# Substitutions in a minibinder against the bacterial arginine repressor

Target, arginine repressor from Bacteria (possibly one domain of it): MRKFNKKQRWDLIRKIIHEKEISDQIQLLEALSHEGLKTTQATISRDLQELKVVKARIKPGIYKYSIFESTIYSNLIHQLGVFFYNFVNEIKGAGNQIVIKNIPGTAGTVAMLLDQMERNEILGTIAGLDTILVIVDSEENRIKLQKEFNDILTREP

Starting binder, 68 residues: DEEEERLEEQLRRILRAIRQVKRFIEEDEEAGIEEEVRFLKRMYRQIKRAAARSRARIRRYRRRRRRR

Backbone model:
């Protein structure tokens, strides 16, 4: 009765917990069975641990499964949008450097969030009162990253 | 006056961000993500200081604008 290899099983788990408010392993087993996969609680328990699935509270007393790293990164992206919309006035680029102009006193906070994203192409940031200098590992990556930042800046969160 | 309006807009933006960050903290506290809560609280404190600086800039501008 098992038609799914481990990769296919993990893909189905990701899909189900993303699409539905699954709050325990029994609900997950039932959802998997509905999709044609029968497995054991022991298998699912190991899968959830390896996928780093956590219970996230969506309302008081109500939880759902979600993937920890995906949730954290999605939160950071949303927070970055809020900070760009509220604090950033202008973004400029030259060579491998991005200059971000901010409301005075907010540059350090924006830089903290950028650092938390742990982008591999960002070698580091320096923040003054109203300015962030972002050092990027190449001009090509700076151009791409600056485009991402400009897209965030022009959207309302 | 255009400069006063610009300074007031900056304050409004900072205050809006304070409200949004408070909501982020509340959501993460309910989810039990304590590490994220500590990070958000650190940012919250910085943003509140930025609001105080912004208020001070507005007060100084208003004093200068009043001509003797």
């Amino acid at each position: 009765m098992r038609k799914f290899n481990k990769k296919q099983r993990w893909d189905l788990i990701r899909k189900i917990i993303h699409e539905k408010e699954i709050s325990d392993q029994i609900q997950l087993l039932e959802a998997l069975s509905h999709e044609g996969l029968k497995t054991t609680q022991a298998t699912i328990s190991r899968d959830l641990q390896e996928l780093k699935v956590v219970k996230a509270r969506i309302k008081p007393g109500i939880y759902k499964y979600s993937i920890f790293e995906s949730t954290i990164y999605s939160n950071l992206i949303h927070q970055l949008g809020v900070f760009f919309y509220n604090f950033v006035n202008e973004i400029k680029g030259a060579g491998n450097q991005i200059v971000i102009k901010n409301i005075p006193g907010t540059a350090g906070t924006v830089a903290m969030l950028l650092d938390q994203m742990e982008r591999n192409e960002i070698l580091g940031t320096i923040a003054g009162l109203d300015t962030i200098l972002v050092i990027v590992d190449s001009e090509e990556n700076r151009i791409k990253l600056q485009k991402e930042f400009n897209d965030i800046l022009t959207r309302e969160p | 006056d255009e400069e006063e309006e610009r300074l007031e807009e900056q304050l409004r933006r900072i205050l809006r961000a304070i409200r949004q960050v408070k909501r982020f903290i509340e959501e993460d506290e309910e989810a039990g993500i304590e590490e994220e809560v500590r990070f958000l609280k650190r940012m919250y404190r910085q943003i509140k200081r930025a609001a105080a600086r912004s208020r001070a800039r507005i007060r100084r501008y208003r004093r200068r604008r009043r001509r003797r």

The structures here were computed, not measured, and each verdict on binding likewise comes from a predicted score for the interface, so whether any of these designs really binds is unknown.

## V21T and D28A

When V21T and D28A were introduced together into the starting binder, predicted binding to the target improved. Both positions lie on the binder's first helix. V21 had rested against the target's F83, and T21 kept only a light touch on it. D28 had been loosely near the target's N75, and A28 had no steady contact at all. The gains appeared elsewhere: the binder's I33 reached the target's I72, and E36 formed an H-bond to N75. The edited residues' own contacts therefore do not explain the improvement, and the pair cannot be split into separate credits. Both substitutions were carried forward, making this design the new parent.

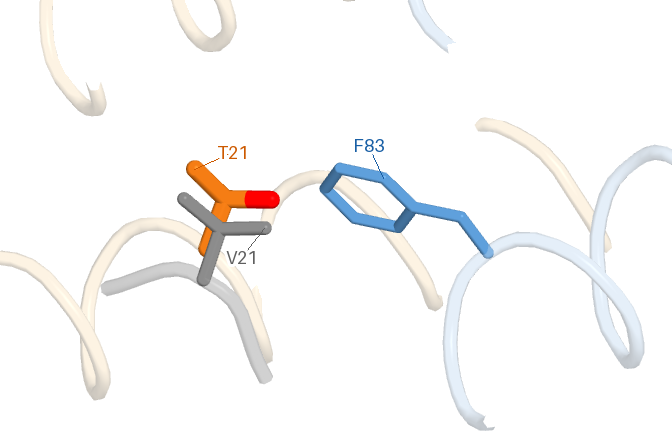
Close-up of V21T, with the old side chain in gray, the new one in orange and the target's F83 in blue. Throughout, dashed lines are the polar contacts of just the one model drawn; only those that persist from model to model count as bonds in the text.

## A56G

The A56G change seemed to do nothing to predicted binding. Position 56 is on the binder's second helix, and neither the alanine nor the glycine had a steady contact with the target. Glycine removes only a methyl group, so with no target residue nearby there was probably little at the interface for it to alter. The parent stayed as it was, with A56 in place.

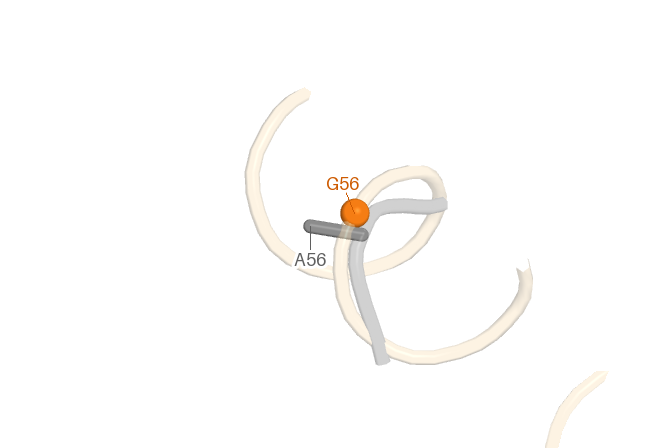
Close-up of A56G on the binder, with no target residue close enough to be drawn.

## Q20R and R53H

Computed against the parent, the design with Q20R and R53H came out flat for binding. Q20, on the first helix, had lain against the target's V82 and made an H-bond to N86. R20 kept the V82 contact but lost that bond. On the second helix, R53 had only brushed the target's L129, whereas H53 settled against P104. Nearby, the binder's A17 gained contact with F83, while E36 lost its H-bond to N75. Gains and losses may simply have offset one another. Neither substitution was kept.

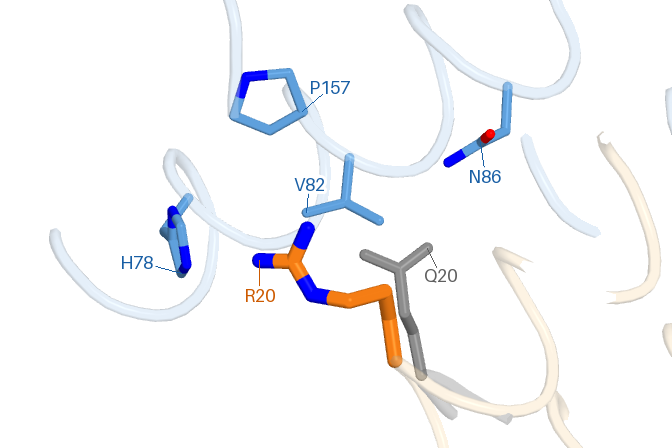
Close-up of Q20R, with the target's H78, V82, N86 and P157.

## A17T and R42V

When A17T and R42V were introduced into the parent, predicted binding held steady. A17 sits on the first helix, where it had touched the target's N86 and F87. T17 kept F87, added F83 and made an H-bond to N86. On the second helix, position 42 met the target's M112 both as arginine and as valine. Elsewhere, the binder's R13 lost an H-bond to the backbone of V88. Threonine is small and has a hydroxyl, which probably let it fit beside both the aromatic rings and the polar N86. The parent was unchanged.

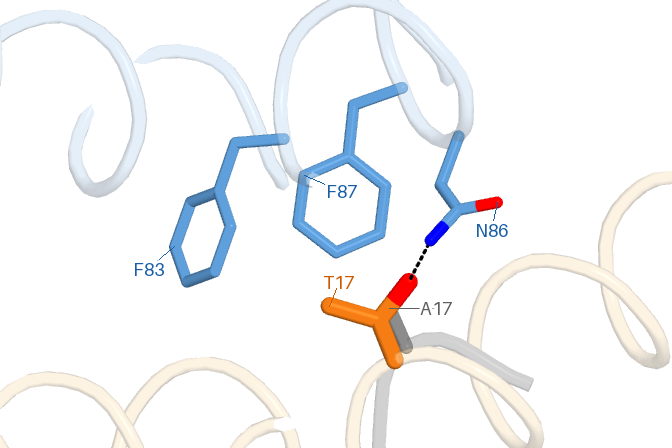
Close-up of A17T, with the target's F83, N86 and F87.

## A50Q and R57E

The combined A50Q and R57E change seemed to do nothing to predicted binding. Both residues are on the binder's second helix. A50 had rested on the target's G105; Q50 stayed there and added an H-bond to the backbone of P104. The binder's R57 had leaned on P104, and E57 lost all steady contact. The first helix shifted too, with R16 gaining N86 and I14 losing I103. The new bond at position 50 may have been balanced by what was lost, though the two edits were not separated. The parent carried on without them.

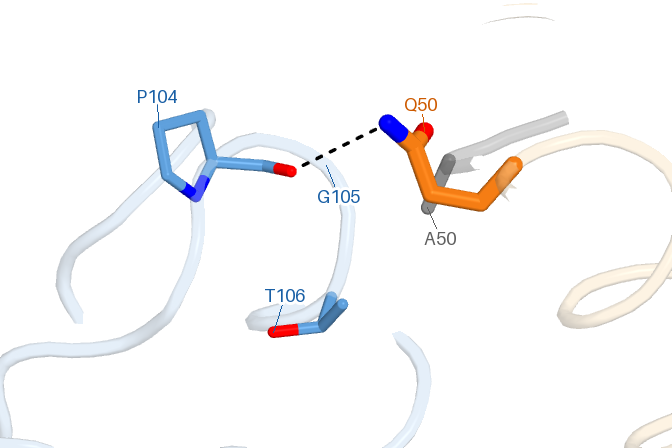
Close-up of A50Q, with the target's P104, G105 and T106.

## Q20E and I47K

Computed against the parent, the design with Q20E and I47K came out strongly negative for binding. In the parent, Q20 on the first helix touched the target's V82 and made an H-bond to N86. I47, on the second helix, sat against F83, F87 and T109. With both edits in place, the prediction no longer settled on a reliable placement of the binder, so the new contacts cannot be read. A plausible reason is that K47 would bring a positive charge to a spot lined by two phenylalanines, but Q20E may have contributed as well. Both were dropped.

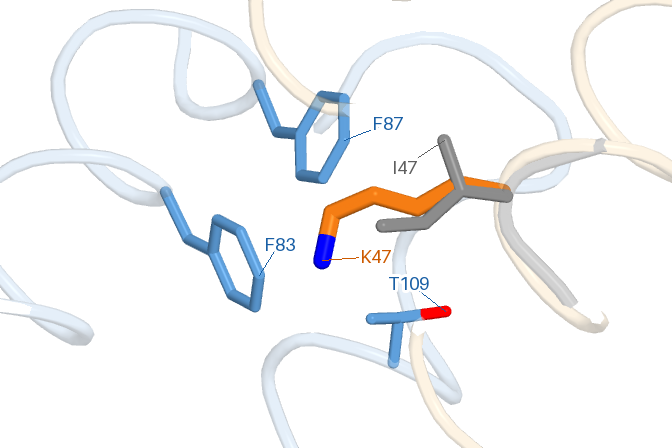
Close-up of I47K, laid onto the parent's pose, with the target's F83, F87 and T109.

## F24W and R42W

When F24W and R42W were introduced into the parent, predicted binding held steady. F24 is on the first helix, against the target's H78, Q79 and V82. W24 kept all three and reached F83 as well. W42, on the second helix, touched M112 just as R42 had. Several contacts elsewhere disappeared: Q20's H-bond to N86, I33's contact with I72 and E36's H-bond to N75. The larger aromatic ring gained some surface at position 24, and those losses may have cancelled the benefit. The parent kept F24 and R42.

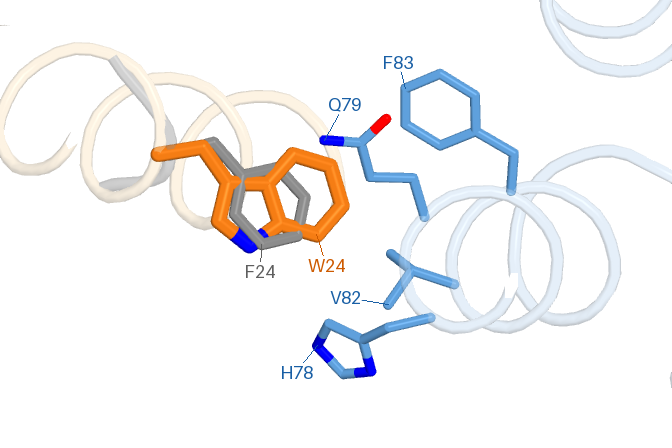
Close-up of F24W, with the old binder laid onto the new pose and the target's H78, Q79, V82 and F83.

## I33F and M43L

The combined I33F and M43L change seemed to help predicted binding. Position 33 is in the loop between the binder's helices. I33 had touched only the target's I72, while F33 also reached F68 and T71. On the second helix, M43 had met F83, T109, M112 and L113; L43 kept the first three and lost L113. The binder's I14 also gained F87. The larger nonpolar surface of F33 is a likely contributor, but the two edits were tested only together, so neither can claim the gain. Both were carried forward, and the parent now held V21T, D28A, I33F and M43L.

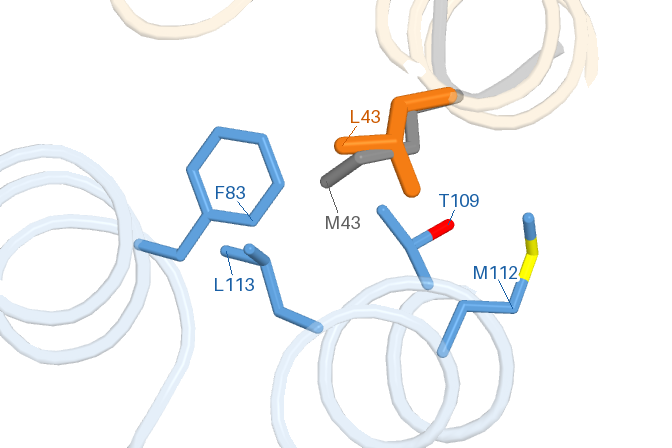
Close-up of M43L, with the target's F83, T109, M112 and L113.

## R13A and I47L

Computed against the new parent, the design with R13A and I47L came out negative for binding. R13, on the first helix, had made H-bonds to N89 and to the backbone of N86, and had lain against N86 and I103. A13 kept only the contact with N86. On the second helix, L47 touched the same F83, F87 and T109 as I47. Other contacts went too: I14 with I103, A17 with N86, and Q46's H-bond to the backbone of T109. Alanine cannot replace arginine's side-chain H-bonds, which may account for much of the decline, although I47L is not cleared. The parent kept R13 and I47.

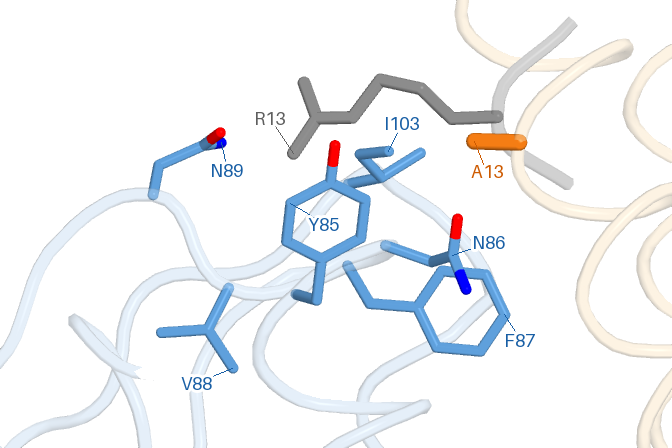
Close-up of R13A, with the target's Y85, N86, F87, V88, N89 and I103.

## R13E and F24W

When R13E and F24W were introduced into the parent, predicted binding declined sharply. Both positions are on the first helix. R13 had bonded to N89 and the backbone of N86, and F24 had rested against H78, Q79 and V82. For the new pair, the predicted placement was too uncertain for any contact to be trusted. F24W had been neutral alongside R42W in an earlier parent, so suspicion falls on R13E, which swaps a positive charge for a negative one. That remains an inference, because R13E was not tested alone. Neither edit was kept.

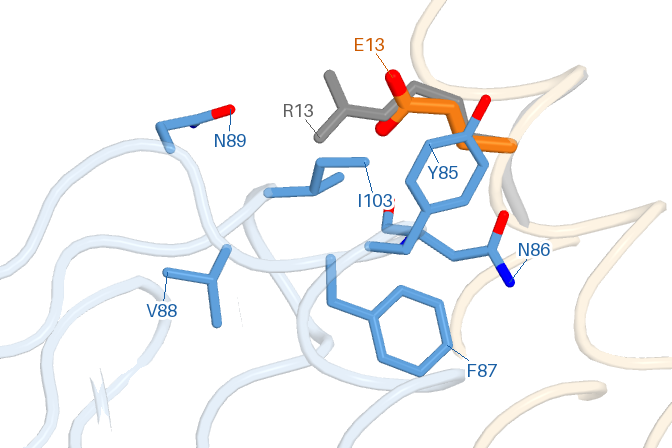
Close-up of R13E, laid onto the parent's pose, with the target's Y85, N86, F87, V88, N89 and I103.

## R23E

The R23E change seemed to do nothing to predicted binding. Position 23 is on the first helix, but neither arginine nor glutamate made steady contact with the target there. Even a full reversal of charge appeared to matter little, probably because the side chain lies away from the interface. The parent kept R23.

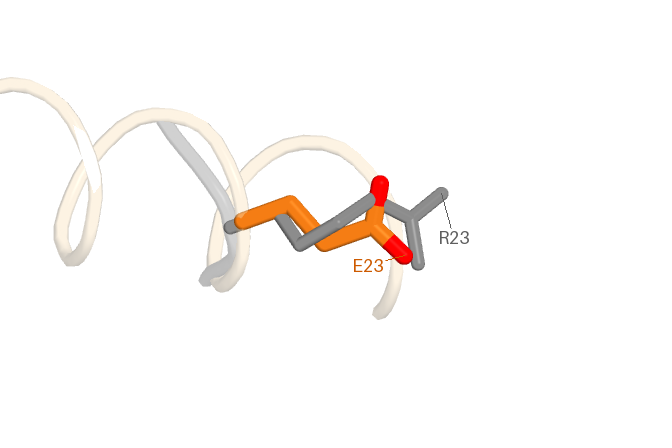
Close-up of R23E on the binder, with no target residue close enough to be drawn.

## A17I and F24Y

Computed against the parent, the design with A17I and F24Y came out strongly negative for binding. Both residues are on the first helix. I17 kept the target's N86 and F87 and added F83. Y24 made an H-bond to Q79 but lost H78 and V82. Around them, R13 gave up its bonds to N89 and the backbone of N86, along with its contact with I103, and bonded to the backbone of Y85 instead. The binder's F33 gained K52, and A50 gained G105. The bulkier isoleucine may have pushed the helix out of its earlier register with the target, but the pair leaves the blame shared. The parent was unchanged.

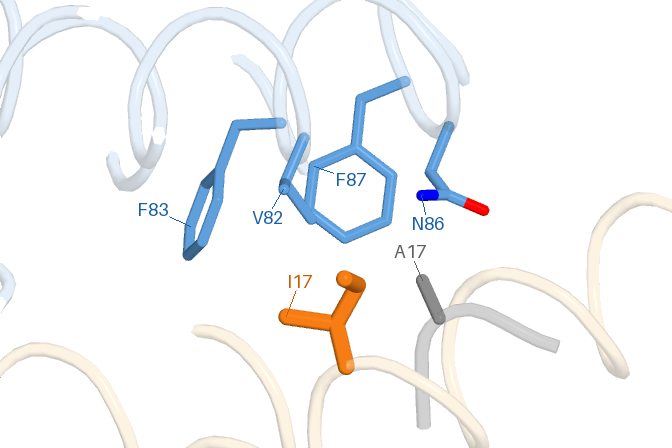
Close-up of A17I, with the target's V82, F83, N86 and F87.

## R57Y

When R57Y was introduced into the parent, predicted binding held steady. The binder's R57, on the second helix, had rested on the target's P104 and made an H-bond to its backbone. Y57 had no steady contact. Losing both interactions without a visible penalty suggests that this position adds little to the predicted interface, in keeping with the flat result for the design that carried R57E. The parent kept R57.

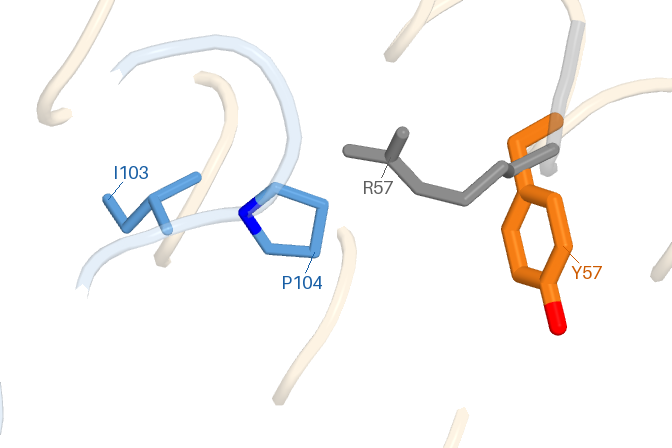
Close-up of R57Y, with the target's I103 and P104.

## Q10I and L43Y

The combined Q10I and L43Y change seemed to hurt predicted binding badly. Q10, on the first helix, had touched the target's I103. L43, on the second helix, had sat against F83, T109 and M112. The prediction gave no dependable placement for the edited binder, so what the new residues would touch is unknown. Tyrosine is larger than leucine and brings a hydroxyl into a largely nonpolar spot, which may be part of the trouble, but the role of Q10I was not isolated. The parent kept Q10 and L43.

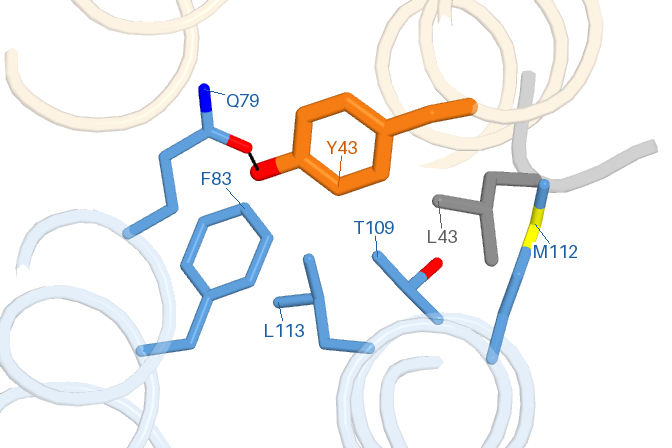
Close-up of L43Y, with the target's Q79, F83, T109, M112 and L113.

## Q20N and I47A

Computed against the parent, the design with Q20N and I47A came out negative for binding. On the first helix, N20 still touched the target's V82 but lost Q20's H-bond to N86. On the second helix, I47 had been firmly against F83, F87 and T109; A47 lost F83 and only grazed the other two. The binder's L40 gained Q79. Alanine's much smaller nonpolar surface is a reasonable explanation for part of the decline, with Q20N a possible partner in it. Both were set aside.

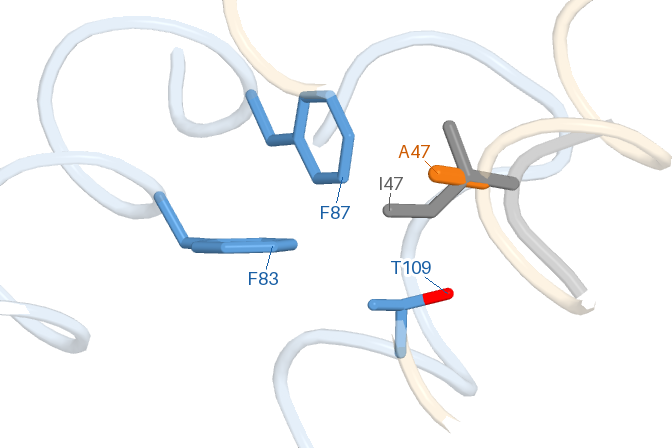
Close-up of I47A, with the target's F83, F87 and T109.

## F24Y

When F24Y was introduced into the parent on its own, predicted binding declined. Y24, on the first helix, still touched H78, Q79 and V82, as F24 had. T21 gained an H-bond to Q79, F39 gained L76 and L40 gained Q79, while E36 lost its bond to Q79 and Q46 its bond to the backbone of T109. These contacts do not clearly explain the decline; the cost of placing a polar hydroxyl there is one possibility. The same parent had fared worse still with A17I added to F24Y, which suggests that A17I did further harm in that pair. The parent kept F24.

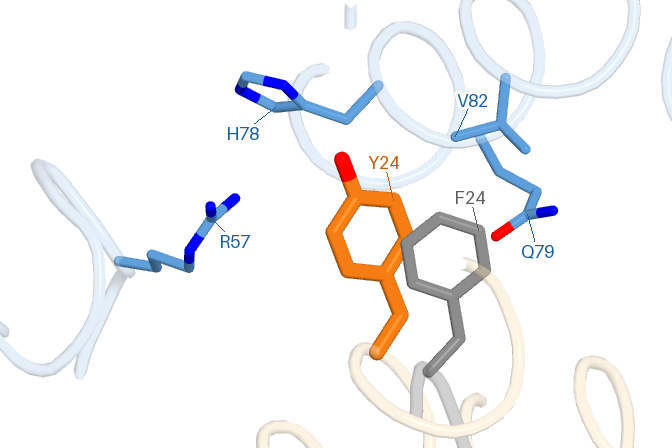
Close-up of F24Y, with the target's R57, H78, Q79 and V82.

## E36L

The E36L change seemed to help predicted binding. E36, on the second helix, had touched the target's I72 and N75 and made H-bonds to N75 and Q79. L36 kept only the contact with N75. Elsewhere, R16 gained Y85 and N86, and T21 gained an H-bond to Q79, while F24 lost V82, F33 lost I72 and Q46 lost its bond to the backbone of T109. Shielding a charged glutamate from water is costly, and leucine avoids that cost, which may outweigh the lost bonds. This substitution was tested alone, so the gain belongs to it. It joined the parent.

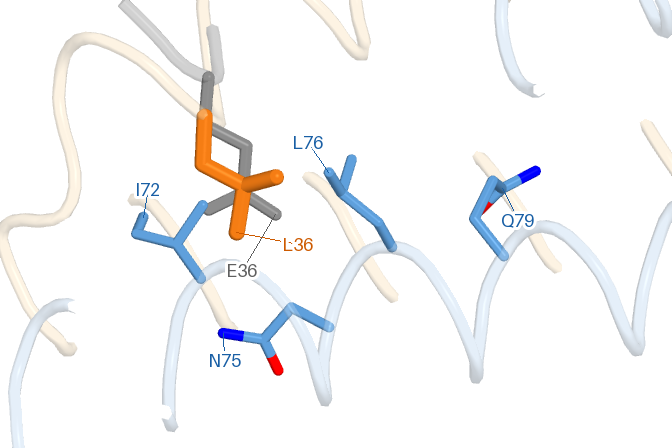
Close-up of E36L, with the target's I72, N75, L76 and Q79.

## T21M and I47Q

Computed against the parent, the design with T21M and I47Q came out strongly negative for binding. On the first helix, M21 traded T21's H-bond to Q79 for contact with F83. On the second helix, Q47 lost F83, kept F87 and T109, and made an H-bond to T109. Elsewhere, I14 lost F87, R16 lost Y85, and F24 exchanged N75 for V82. A polar amide is a poorer match than isoleucine for the phenylalanines there, though T21M may share the blame. Neither was kept.

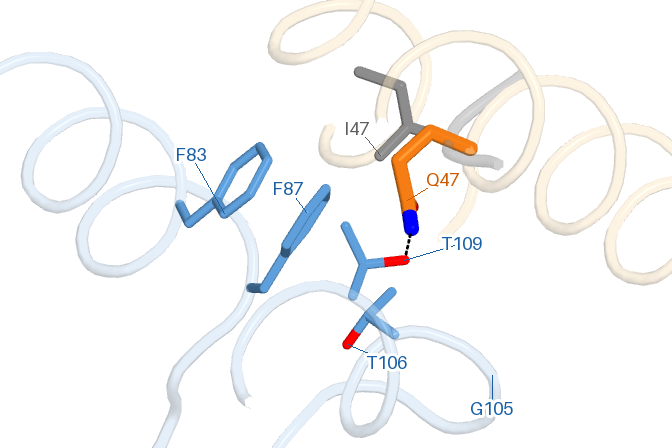
Close-up of I47Q, with the target's F83, F87, G105, T106 and T109.

## The overall best

The best design was therefore the parent that emerged from E36L. It carried V21T, D28A, I33F, E36L and M43L, and its predicted binding was far better than that of the starting binder.

Best binder: DEEEERLEEQLRRILRAIRQTKRFIEEAEEAGFEELVRFLKRLYRQIKRAAARSRARIRRYRRRRRRR

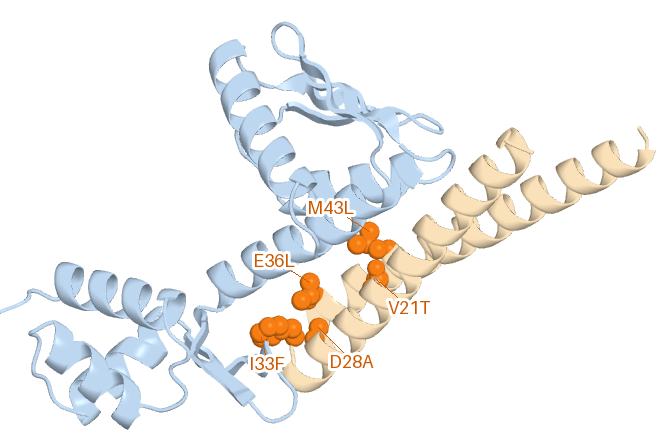
The whole final complex, with the target in pale blue, the binder in pale orange and the side chains that differ from the start shown as orange spheres.

## What this target wants from a binder

The predictions favor a two-helix binder that sets nonpolar side chains against the target's F83, F87, T109 and M112. I47 lies at the center of this patch. Lysine, leucine, alanine and glutamine there all accompanied declines, so isoleucine is the safest choice, although each was tested with a partner. At position 43, leucine came in with a gain and tyrosine with a sharp loss, again in pairs.

On the first helix, the predictions favor phenylalanine at position 24, near N75, H78 and Q79. Tyrosine was worse even alone; tryptophan gave mixed results in pairs. Position 17 is best kept small: alanine served well and threonine was tolerated, while isoleucine probably did harm. R13 appears valuable for its H-bonds to N89 and the backbone of N86, and both designs that replaced it fell. Position 20 is less clear, since arginine was tolerated there in one pair, while glutamate and asparagine appeared only in designs that declined.

Toward the other end of the site, the predictions favor leucine at position 36, beside N75, the clearest single lesson here. Phenylalanine at loop position 33, which in the final design met V54, A56 and T71, is also favored, with the doubt that it arrived together with M43L.

Effort is probably better spent away from positions 23, 56 and 57 of the binder, where substitutions changed little. What the predictions most advise against is placing charge or extra polarity against the phenylalanine-lined patch, or giving up the arginine that bonds beside it.